# Fitting an antibody to an OmpR/PhoB-type domain

How does an antibody grip a surface where small nonpolar side chains lie among arginines, glutamates and exposed backbone? Covering nonpolar groups is generally favorable, but taking water away from a charge is costly unless a suitable partner replaces it. That was the problem posed by this patch of strands and loops on an OmpR/PhoB-type domain-containing protein from Pseudomonadota.

All structures here were predicted, and every binding outcome was computed from them rather than measured.

Target sequence: MGLNPQQLLAFGRFRLDTSRGLLYRDGAPVTLGSRARVLLVLLVERAGEVLSHRELERAVWPRAVDGSNLRAQVIRLRRALDDGEEGRRYIANVARRGYSFVGEVERVSMG

Starting antibody Fv: VH: QVQLQQSGADLVRPGASVKLSCTASGFTVKDHFIHWVKQRPEQGLEWIGRIYTFSGSIKYAPKFQDKATLTADTSSNTAYLQLSSLTSEDTAVYYCGRGILLSSWGQGTTLTVSS VL: DIVMTQSQKLMSTSVGDRVSITCKASQIVDELLAWYQQKPGQSPKPLIYLASTRHTGVPDRFTGSGSGTDFTLTINNVQSDDLADYFCLQNSQNPYTFGAGTKLELK

Co-folded model of the target and the binder:
Amino acid sequence: MGLNPQQLLAFGRFRLDTSRGLLYRDGAPVTLGSRARVLLVLLVERAGEVLSHRELERAVWPRAVDGSNLRAQVIRLRRALDDGEEGRRYIANVARRGYSFVGEVERVSMG
Amino acid sequence: QVQLQQSGADLVRPGASVKLSCTASGFTVKDHFIHWVKQRPEQGLEWIGRIYTFSGSIKYAPKFQDKATLTADTSSNTAYLQLSSLTSEDTAVYYCGRGILLSSWGQGTTLTVSS
Amino acid sequence: DIVMTQSQKLMSTSVGDRVSITCKASQIVDELLAWYQQKPGQSPKPLIYLASTRHTGVPDRFTGSGSGTDFTLTINNVQSDDLADYFCLQNSQNPYTFGAGTKLELK
């Protein structure tokens, strides 16, 4: 039986506590709305996978809603992650298919 | 410093198997995609597959599905490419690479299959 | 399989020139395209990923452009150190596939 105590997912300057949806940049908290938080956790937990628009929409909006705002949530995430700055990219758009988190993710211990 | 150190050149007979190694320094093999790529002068670069040990996910190009086996040993921080039933078509340079976007490459291992 | 076509197998240039190397995908690969440089006896070196983002340490004179199926690597102010083979890679679909390469040499 393995206990896997709290771990942070690390990518670049960021640390993500997936259980709480809390994001840190260089140790300082980064504010995310509830929709963006759900989206980020799913993308980072499945880094390297292309997650479909439908799958992402169902996770962020579990009840069917008029007009998806998935692109808007991705834009907010990219801004929070400084995506594209200093040659670092995190979220790739895969047209007709979805999005993929392309940052290199490591697991680190909280202590 | 991220580095991938590959095993040295190998000369093997047709019909044999060989296991090529790729040892990581500066990062943990388990946490990253490790790819393998074959290069021949006339056929160029061919992606063999990749292993992501953290999730247990292994993907192969269909052409290599019955030829190649990807493994990793987390205790030695080493990824392996095993090639079976070797023929002259397997004579090539083999590279390992790191990352979802294949951002770091080892120095390559030359494999020669000769009778 | 997605076929990546680099129609220029060999390009001759002079130091200081501007060179454009093209890569065309047989299917849409979106921005999931990378460029690599390879010199004789060396492993490929990453230049560009996600079609247009320079890898860390890559000089500004290398630029990537394009989306969907048509992609271009542009080298401004070519230096002698830039003489190499250049390959594109798509990682949009399994199997990942490379272009056949474009060799850049001095006139």

Numbering runs sequentially along each chain. Antibody residues are marked VH or VL, and the others belong to the target.

In the starting model, VH I100 and VH L101 in CDR-H3 together covered target A47, G48 and V102, while CDR-H1 met E104, E106 and R107. The VL domain surrounded target R89 and reached V94, A95 and R97. This design was the first running best.

## Round 1: VL L32->F and VL L50->V

Combining VL L32->F with VL L50->V gave a far poorer predicted binder, and both were discarded. VL L32 in CDR-L1 had rested on target V94, and VL L50 in CDR-L2 on R89. With one leucine enlarged and the other shortened, the complex could not be modelled reliably, leaving it unclear which was responsible.

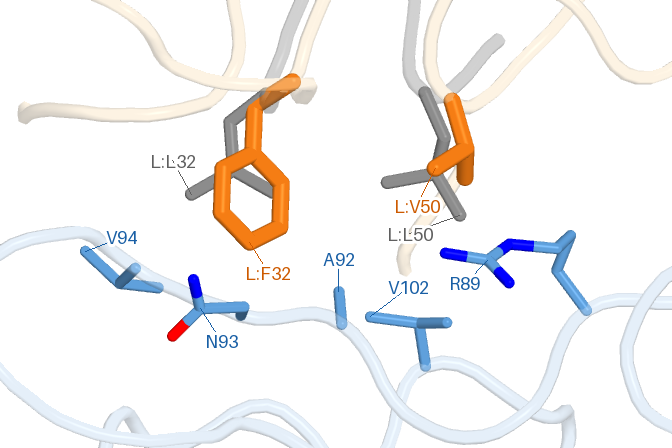
VL L32->F and VL L50->V near target R89, V94 and V102, with old side chains gray, new ones orange and target residues blue. Dashes in these pictures mark polar contacts in a single prediction; some don't hold up in repeat predictions, and the text doesn't count them.

## Round 2: VL D30->S and VL Q93->E

With VL D30->S and VL Q93->E, the modelled interaction got stronger, and both entered the running best. The CDR-L1 aspartate had touched target V94 and A95 and hydrogen-bonded to the A95 backbone. The smaller serine bonded to the backbone of target N93 instead.

In CDR-L3, VL E93 only grazed target R97, as the glutamine had, and VL S92 lost a hydrogen bond to that arginine. Moving a negative charge away from nonpolar residues and toward R97 may have helped, although neither substitution was tested alone.

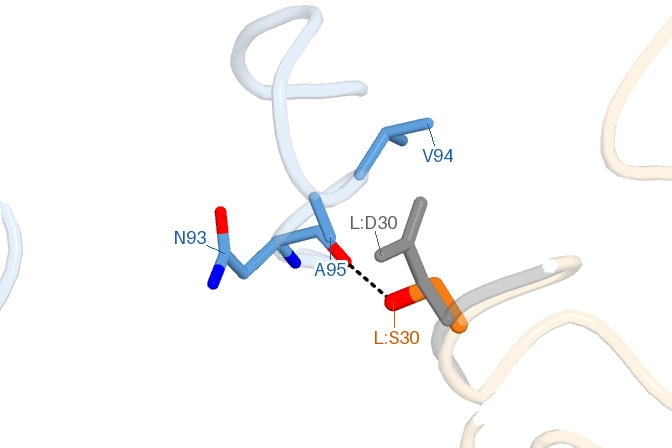
VL D30->S beside target N93, V94 and A95.

## Round 3: VH G99->N and VL L50->F

VH G99->N and VL L50->F were predicted to destabilize the complex severely and were dropped. The CDR-H3 glycine had been at the edge of target E104, and the leucine had lain against R89. No dependable binding arrangement emerged. Either larger side chain could have crowded the interface.

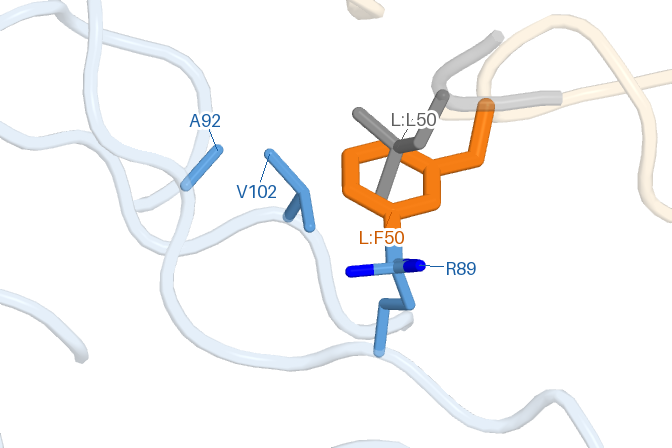
VL L50->F with target R89, A92 and V102.

## Round 4: VL S92->L

The predicted effect of VL S92->L was positive, so the leucine was carried forward. This CDR-L3 position exchanged a backbone hydrogen bond to target R97 for side-chain contact with V94. Covering a valine with leucine plausibly paid more than a polar bond that water could also supply. Elsewhere, framework residue VL Y49 regained a hydrogen bond to the target R89 backbone seen in the starting model.

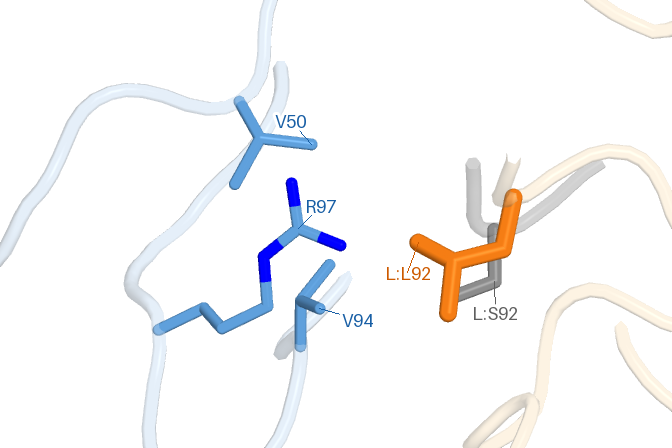
VL S92->L among target V50, V94 and R97.

## Round 5: VL R54->H

VL R54->H left predicted binding essentially unchanged and was not kept. Both side chains merely brushed target G87, suggesting that this CDR-L2 position contributed little. The bond from VL Y49 to the R89 backbone disappeared without evident cost.

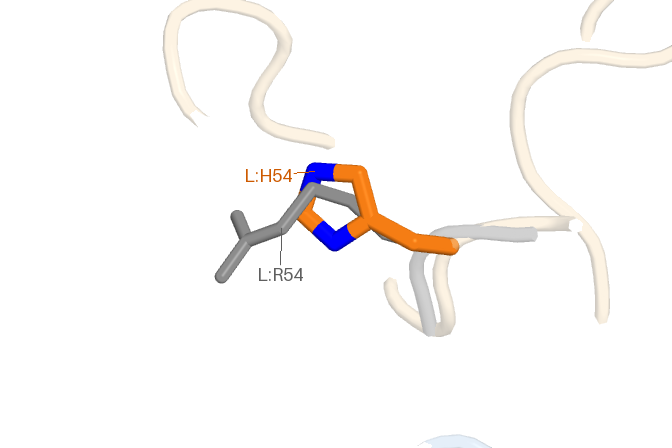
VL R54->H, with no target residue close enough to be drawn.

## Round 6: VH D31->L

The design carrying VH D31->L was predicted to bind far more weakly, and the aspartate stayed. From CDR-H1, it had pressed against target E106 and R107, forming a salt bridge with R107 and a hydrogen bond to its backbone. The leucine variant could not be placed convincingly on the target. A purely aliphatic side chain probably offered too little to this charged strand.

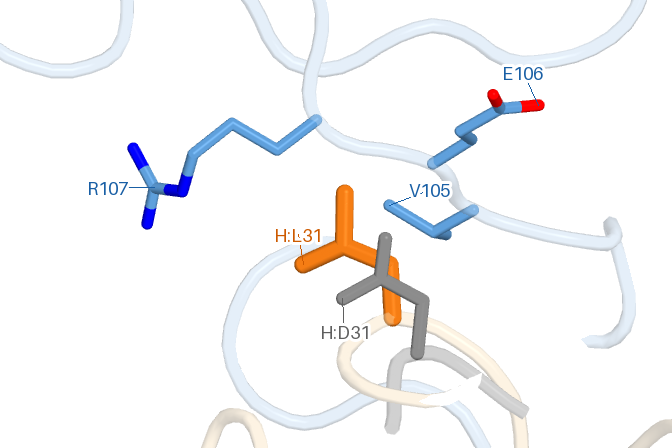
VH D31->L next to target V105, E106 and R107.

## Round 7: VH F33->W and VH I100->T

After VH F33->W and VH I100->T, the modelled interaction got much weaker, and neither was retained. VH F33 had touched target G48, whereas tryptophan hydrogen-bonded to the A47 backbone. Threonine kept the isoleucine's contacts with A47 and G48 but lost both V102 and the backbone hydrogen bond to E104.

VH H32 also lost its bond to target E104, and closer contact between VL L32 and V94 did not compensate. These losses suggest that threonine was too small and polar here, though the bulkier tryptophan may have contributed.

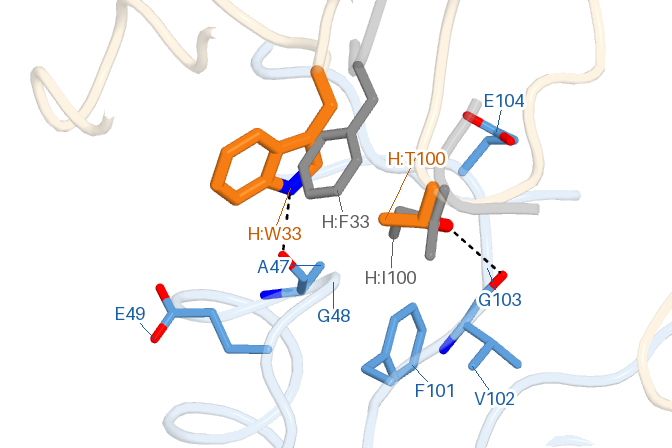
VH I100->T and VH F33->W with target A47, G48, V102 and E104.

## Round 8: VH D31->Y and VL L32->F

Pairing VH D31->Y with VL L32->F produced a better predicted binder, which became the running best. VL L32 had by now been making only marginal contact with target V94, but phenylalanine spanned A92, V94 and V102, a nonpolar patch well suited to a broad ring. Its presence in an improved design cast suspicion on VL L50->V in round 1, although the surrounding sequence differed.

VH Y31 gave up the aspartate's salt bridge, hydrogen bond and E106 contact but still lay against target R107, while VH F33 lost contact with G48. An aromatic face can interact favorably with arginine, which might explain why tyrosine was tolerated where leucine was not. The gain could not be assigned to either substitution alone.

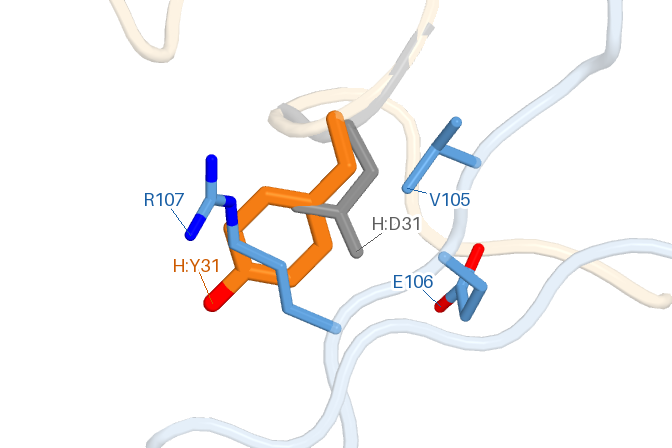
VH D31->Y alongside target V105, E106 and R107.

## Round 9: VH L101->F

VH L101->F had a strongly negative predicted effect and was rejected. The ring still touched target V102, as leucine had, but VH I100 lost A47, and VL Y49 lost both its packing and its hydrogen bond with R89. VH F33 recovered its contact with G48. The extra bulk in CDR-H3 seems to have shifted how both domains sat on the target.

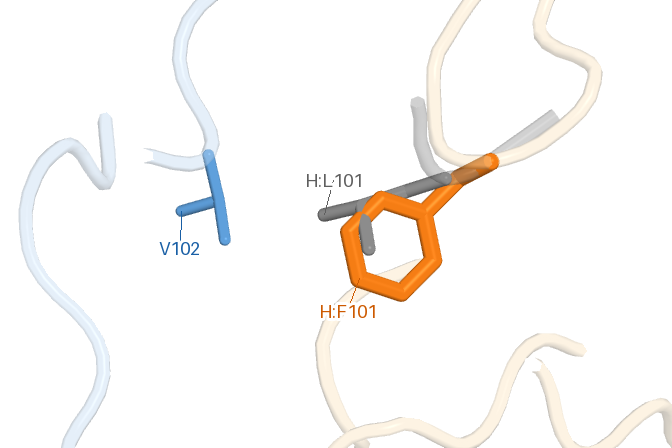
VH L101->F beside target V102.

## Round 10: VL L92->I

The substitution VL L92->I made a much poorer predicted binder, so leucine remained. Both isomers contacted target V94, but neighboring VL E93 lost a salt bridge to R97 that it had formed in the running best. Isoleucine branches closer to the backbone and may have nudged CDR-L3 enough to separate those charges.

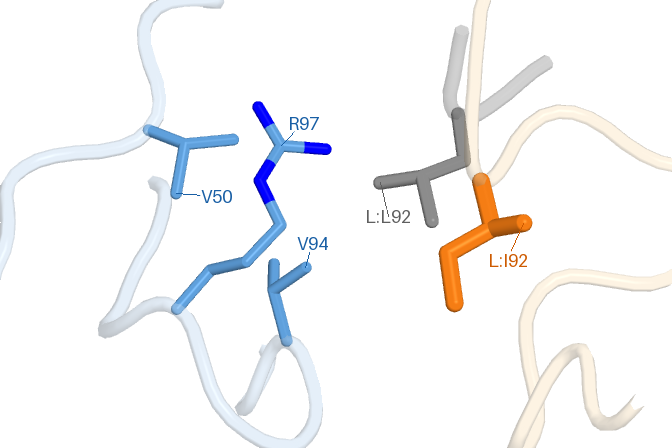
VL L92->I with target V50, V94 and R97.

## Round 11: VH L101->I

VH L101->I was predicted to destabilize the complex greatly, and the running best stood. Leucine had covered target V102, while the isoleucine variant gave no trustworthy model of the complex. Taken with round 9, this suggested that the position depended on leucine's shape as well as its nonpolar character.

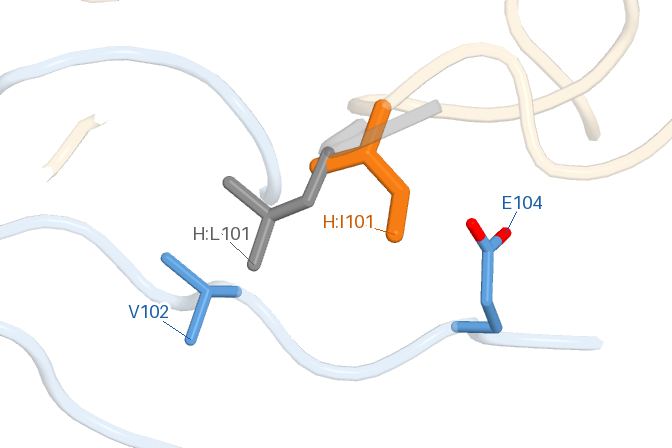
VH L101->I near target V102 and E104.

## Round 12: VH Y31->G, VH I100->F, VL S30->D and VL E93->Q

Together, VH Y31->G, VH I100->F, VL S30->D and VL E93->Q made the modelled interaction far weaker, and all were discarded. In the running best, VH Y31 leaned on target R107, and VH I100 fitted against A47, G48 and V102 while bonding to E104. VL S30 now bonded to the A95 backbone, and VL E93 paired with R97. With all these sites altered and no reliable structure to inspect, the cause could not be narrowed down.

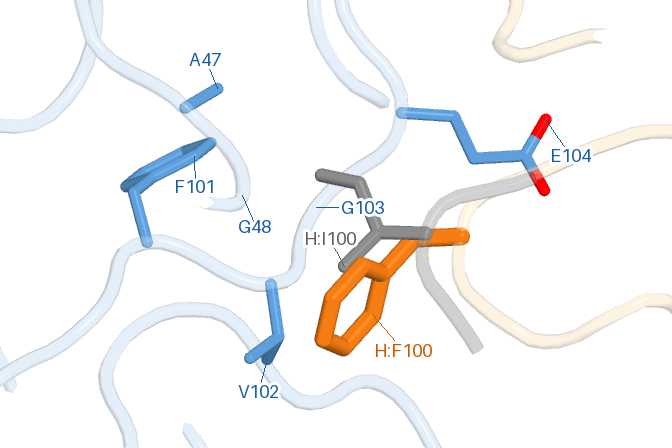
VH I100->F among target A47, G48, V102 and E104.

## Round 13: VL F32->P and VL T53->A

With VL F32->P and VL T53->A, the antibody was predicted to bind much more weakly, so neither was adopted. The phenylalanine had covered target A92, V94 and V102, and the CDR-L2 threonine had met G87 and R89. The variant's position on the target was uncertain. Both substitutions removed packing surface, and proline may also have distorted CDR-L1.

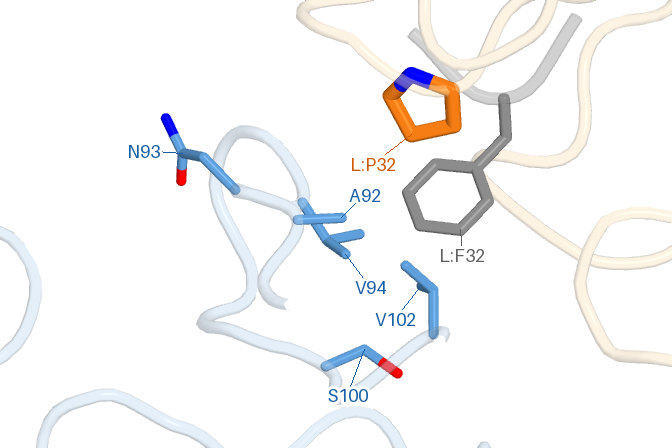
VL F32->P facing target A92, V94 and V102.

## Round 14: VL E31->T

For VL E31->T, the predicted effect was sharply negative, and glutamate was retained. This CDR-L1 residue had formed a salt bridge with target R89, and no credible complex emerged without it. Short, neutral threonine presumably lacked both the reach and the charge to partner an arginine already hemmed in by other VL residues.

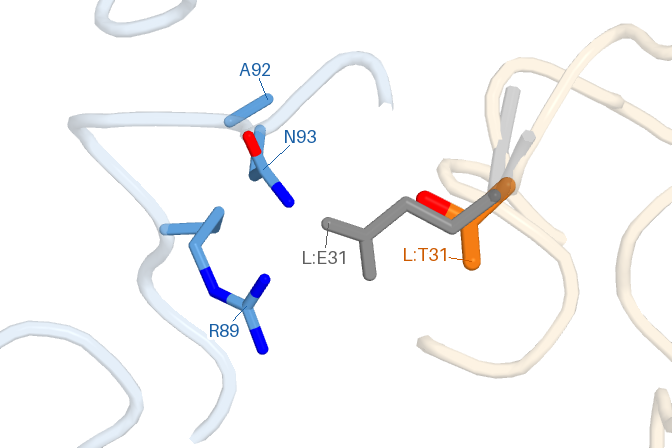
VL E31->T with target R89, A92 and N93.

## Round 15: VH Y31->D, VH F54->Y, VH L102->I and VH S103->D

The combination of VH Y31->D, VH F54->Y, VH L102->I and VH S103->D was predicted to stabilize the complex and became the running best. Where tyrosine had only rested on target R107, VH D31 restored the salt bridge, the bond to the R107 backbone and contact with E106. VH Y54 in CDR-H2 lay against R107 as phenylalanine had.

In CDR-H3, neither VH L102 nor VH S103 had touched the target consistently, and VH I102 did not either. VH D103 now sat near target E104, and VH D31 near E106, both potentially repulsive pairings. The renewed bonds to R107 may have outweighed that cost, but no substitution's share was isolated.

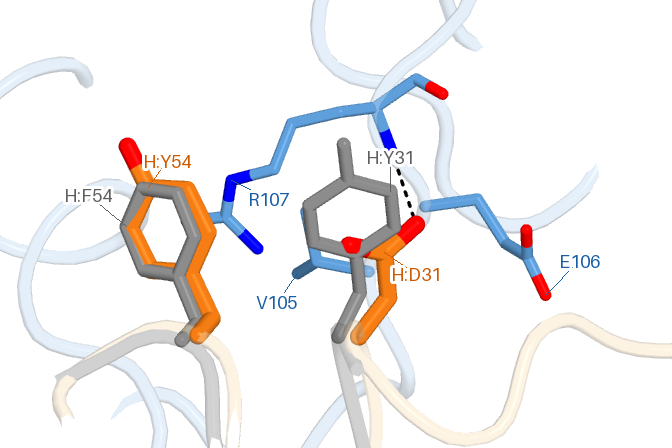
VH Y31->D and VH F54->Y beside target V105, E106 and R107.

## Round 16: VH F27->Y

VH F27->Y yielded a poorer predicted binder and was left out. Either ring only skimmed target E106, but adjacent VH T28 lost its backbone and side-chain hydrogen bonds to that glutamate. The added hydroxyl may have displaced CDR-H1. VH D31 was also no longer close to the like charge of E106, which apparently did not make up for the lost bonds.

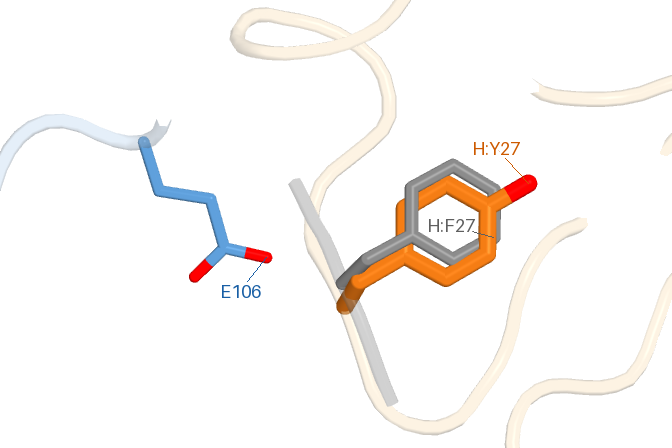
VH F27->Y near target E106.

## The resulting design

The overall best came from round 15 and was a far better predicted binder than the start. It carried VH F54->Y, VH L102->I and VH S103->D, together with VL D30->S, VL L32->F, VL S92->L and VL Q93->E. VH position 31 had returned to its original aspartate.

Final sequences: VH: QVQLQQSGADLVRPGASVKLSCTASGFTVKDHFIHWVKQRPEQGLEWIGRIYTYSGSIKYAPKFQDKATLTADTSSNTAYLQLSSLTSEDTAVYYCGRGILIDSWGQGTTLTVSS VL: DIVMTQSQKLMSTSVGDRVSITCKASQIVSEFLAWYQQKPGQSPKPLIYLASTRHTGVPDRFTGSGSGTDFTLTINNVQSDDLADYFCLQNLENPYTFGAGTKLELK

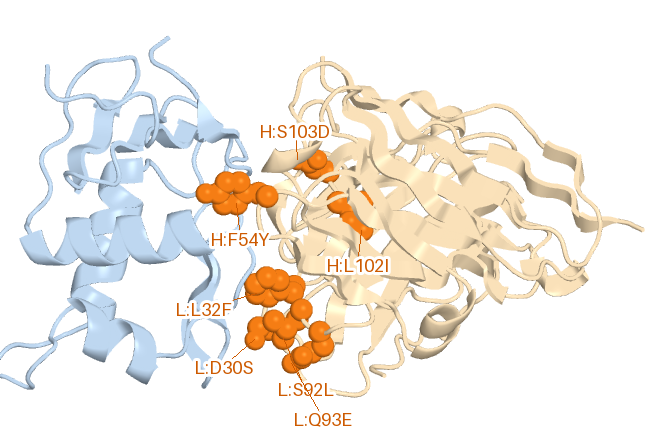
The whole final complex, with the target pale blue, the binder pale orange and side chains that differ from the start as orange spheres.

## What this target wants from a binder

The predictions favored closely fitted nonpolar side chains over the target's small residues: VH I100 on A47, G48 and V102, VH L101 on V102, VL F32 across A92, V94 and V102, and VL L92 on V94. The evidence was cleanest for the two leucines, where single substitutions showed that even isoleucine was a poor replacement.

Around that center, the models favored an acidic partner for each contacted arginine: VL E31 for target R89, VL E93 for R97 and VH D31 for R107, although tyrosine was tolerated at VH 31 in one combination. VL Y49, VL L50 and VL T53 added packing around R89, while VH Y52 and VH Y54 met R107. Polar VH T28 hydrogen-bonded to target E106, and VH H32 to both E104 and E106.

The predictions argued against threonine at VL 31, leucine at VH 31, phenylalanine at VH 101 and tyrosine at VH 27. Replacing VH I100 or VL L50 also looked risky, though it was tried only alongside other substitutions. Several unfavorable substitutions kept their own contacts while their neighbors lost theirs, so a new side chain is best judged by its effect on the whole modelled interface.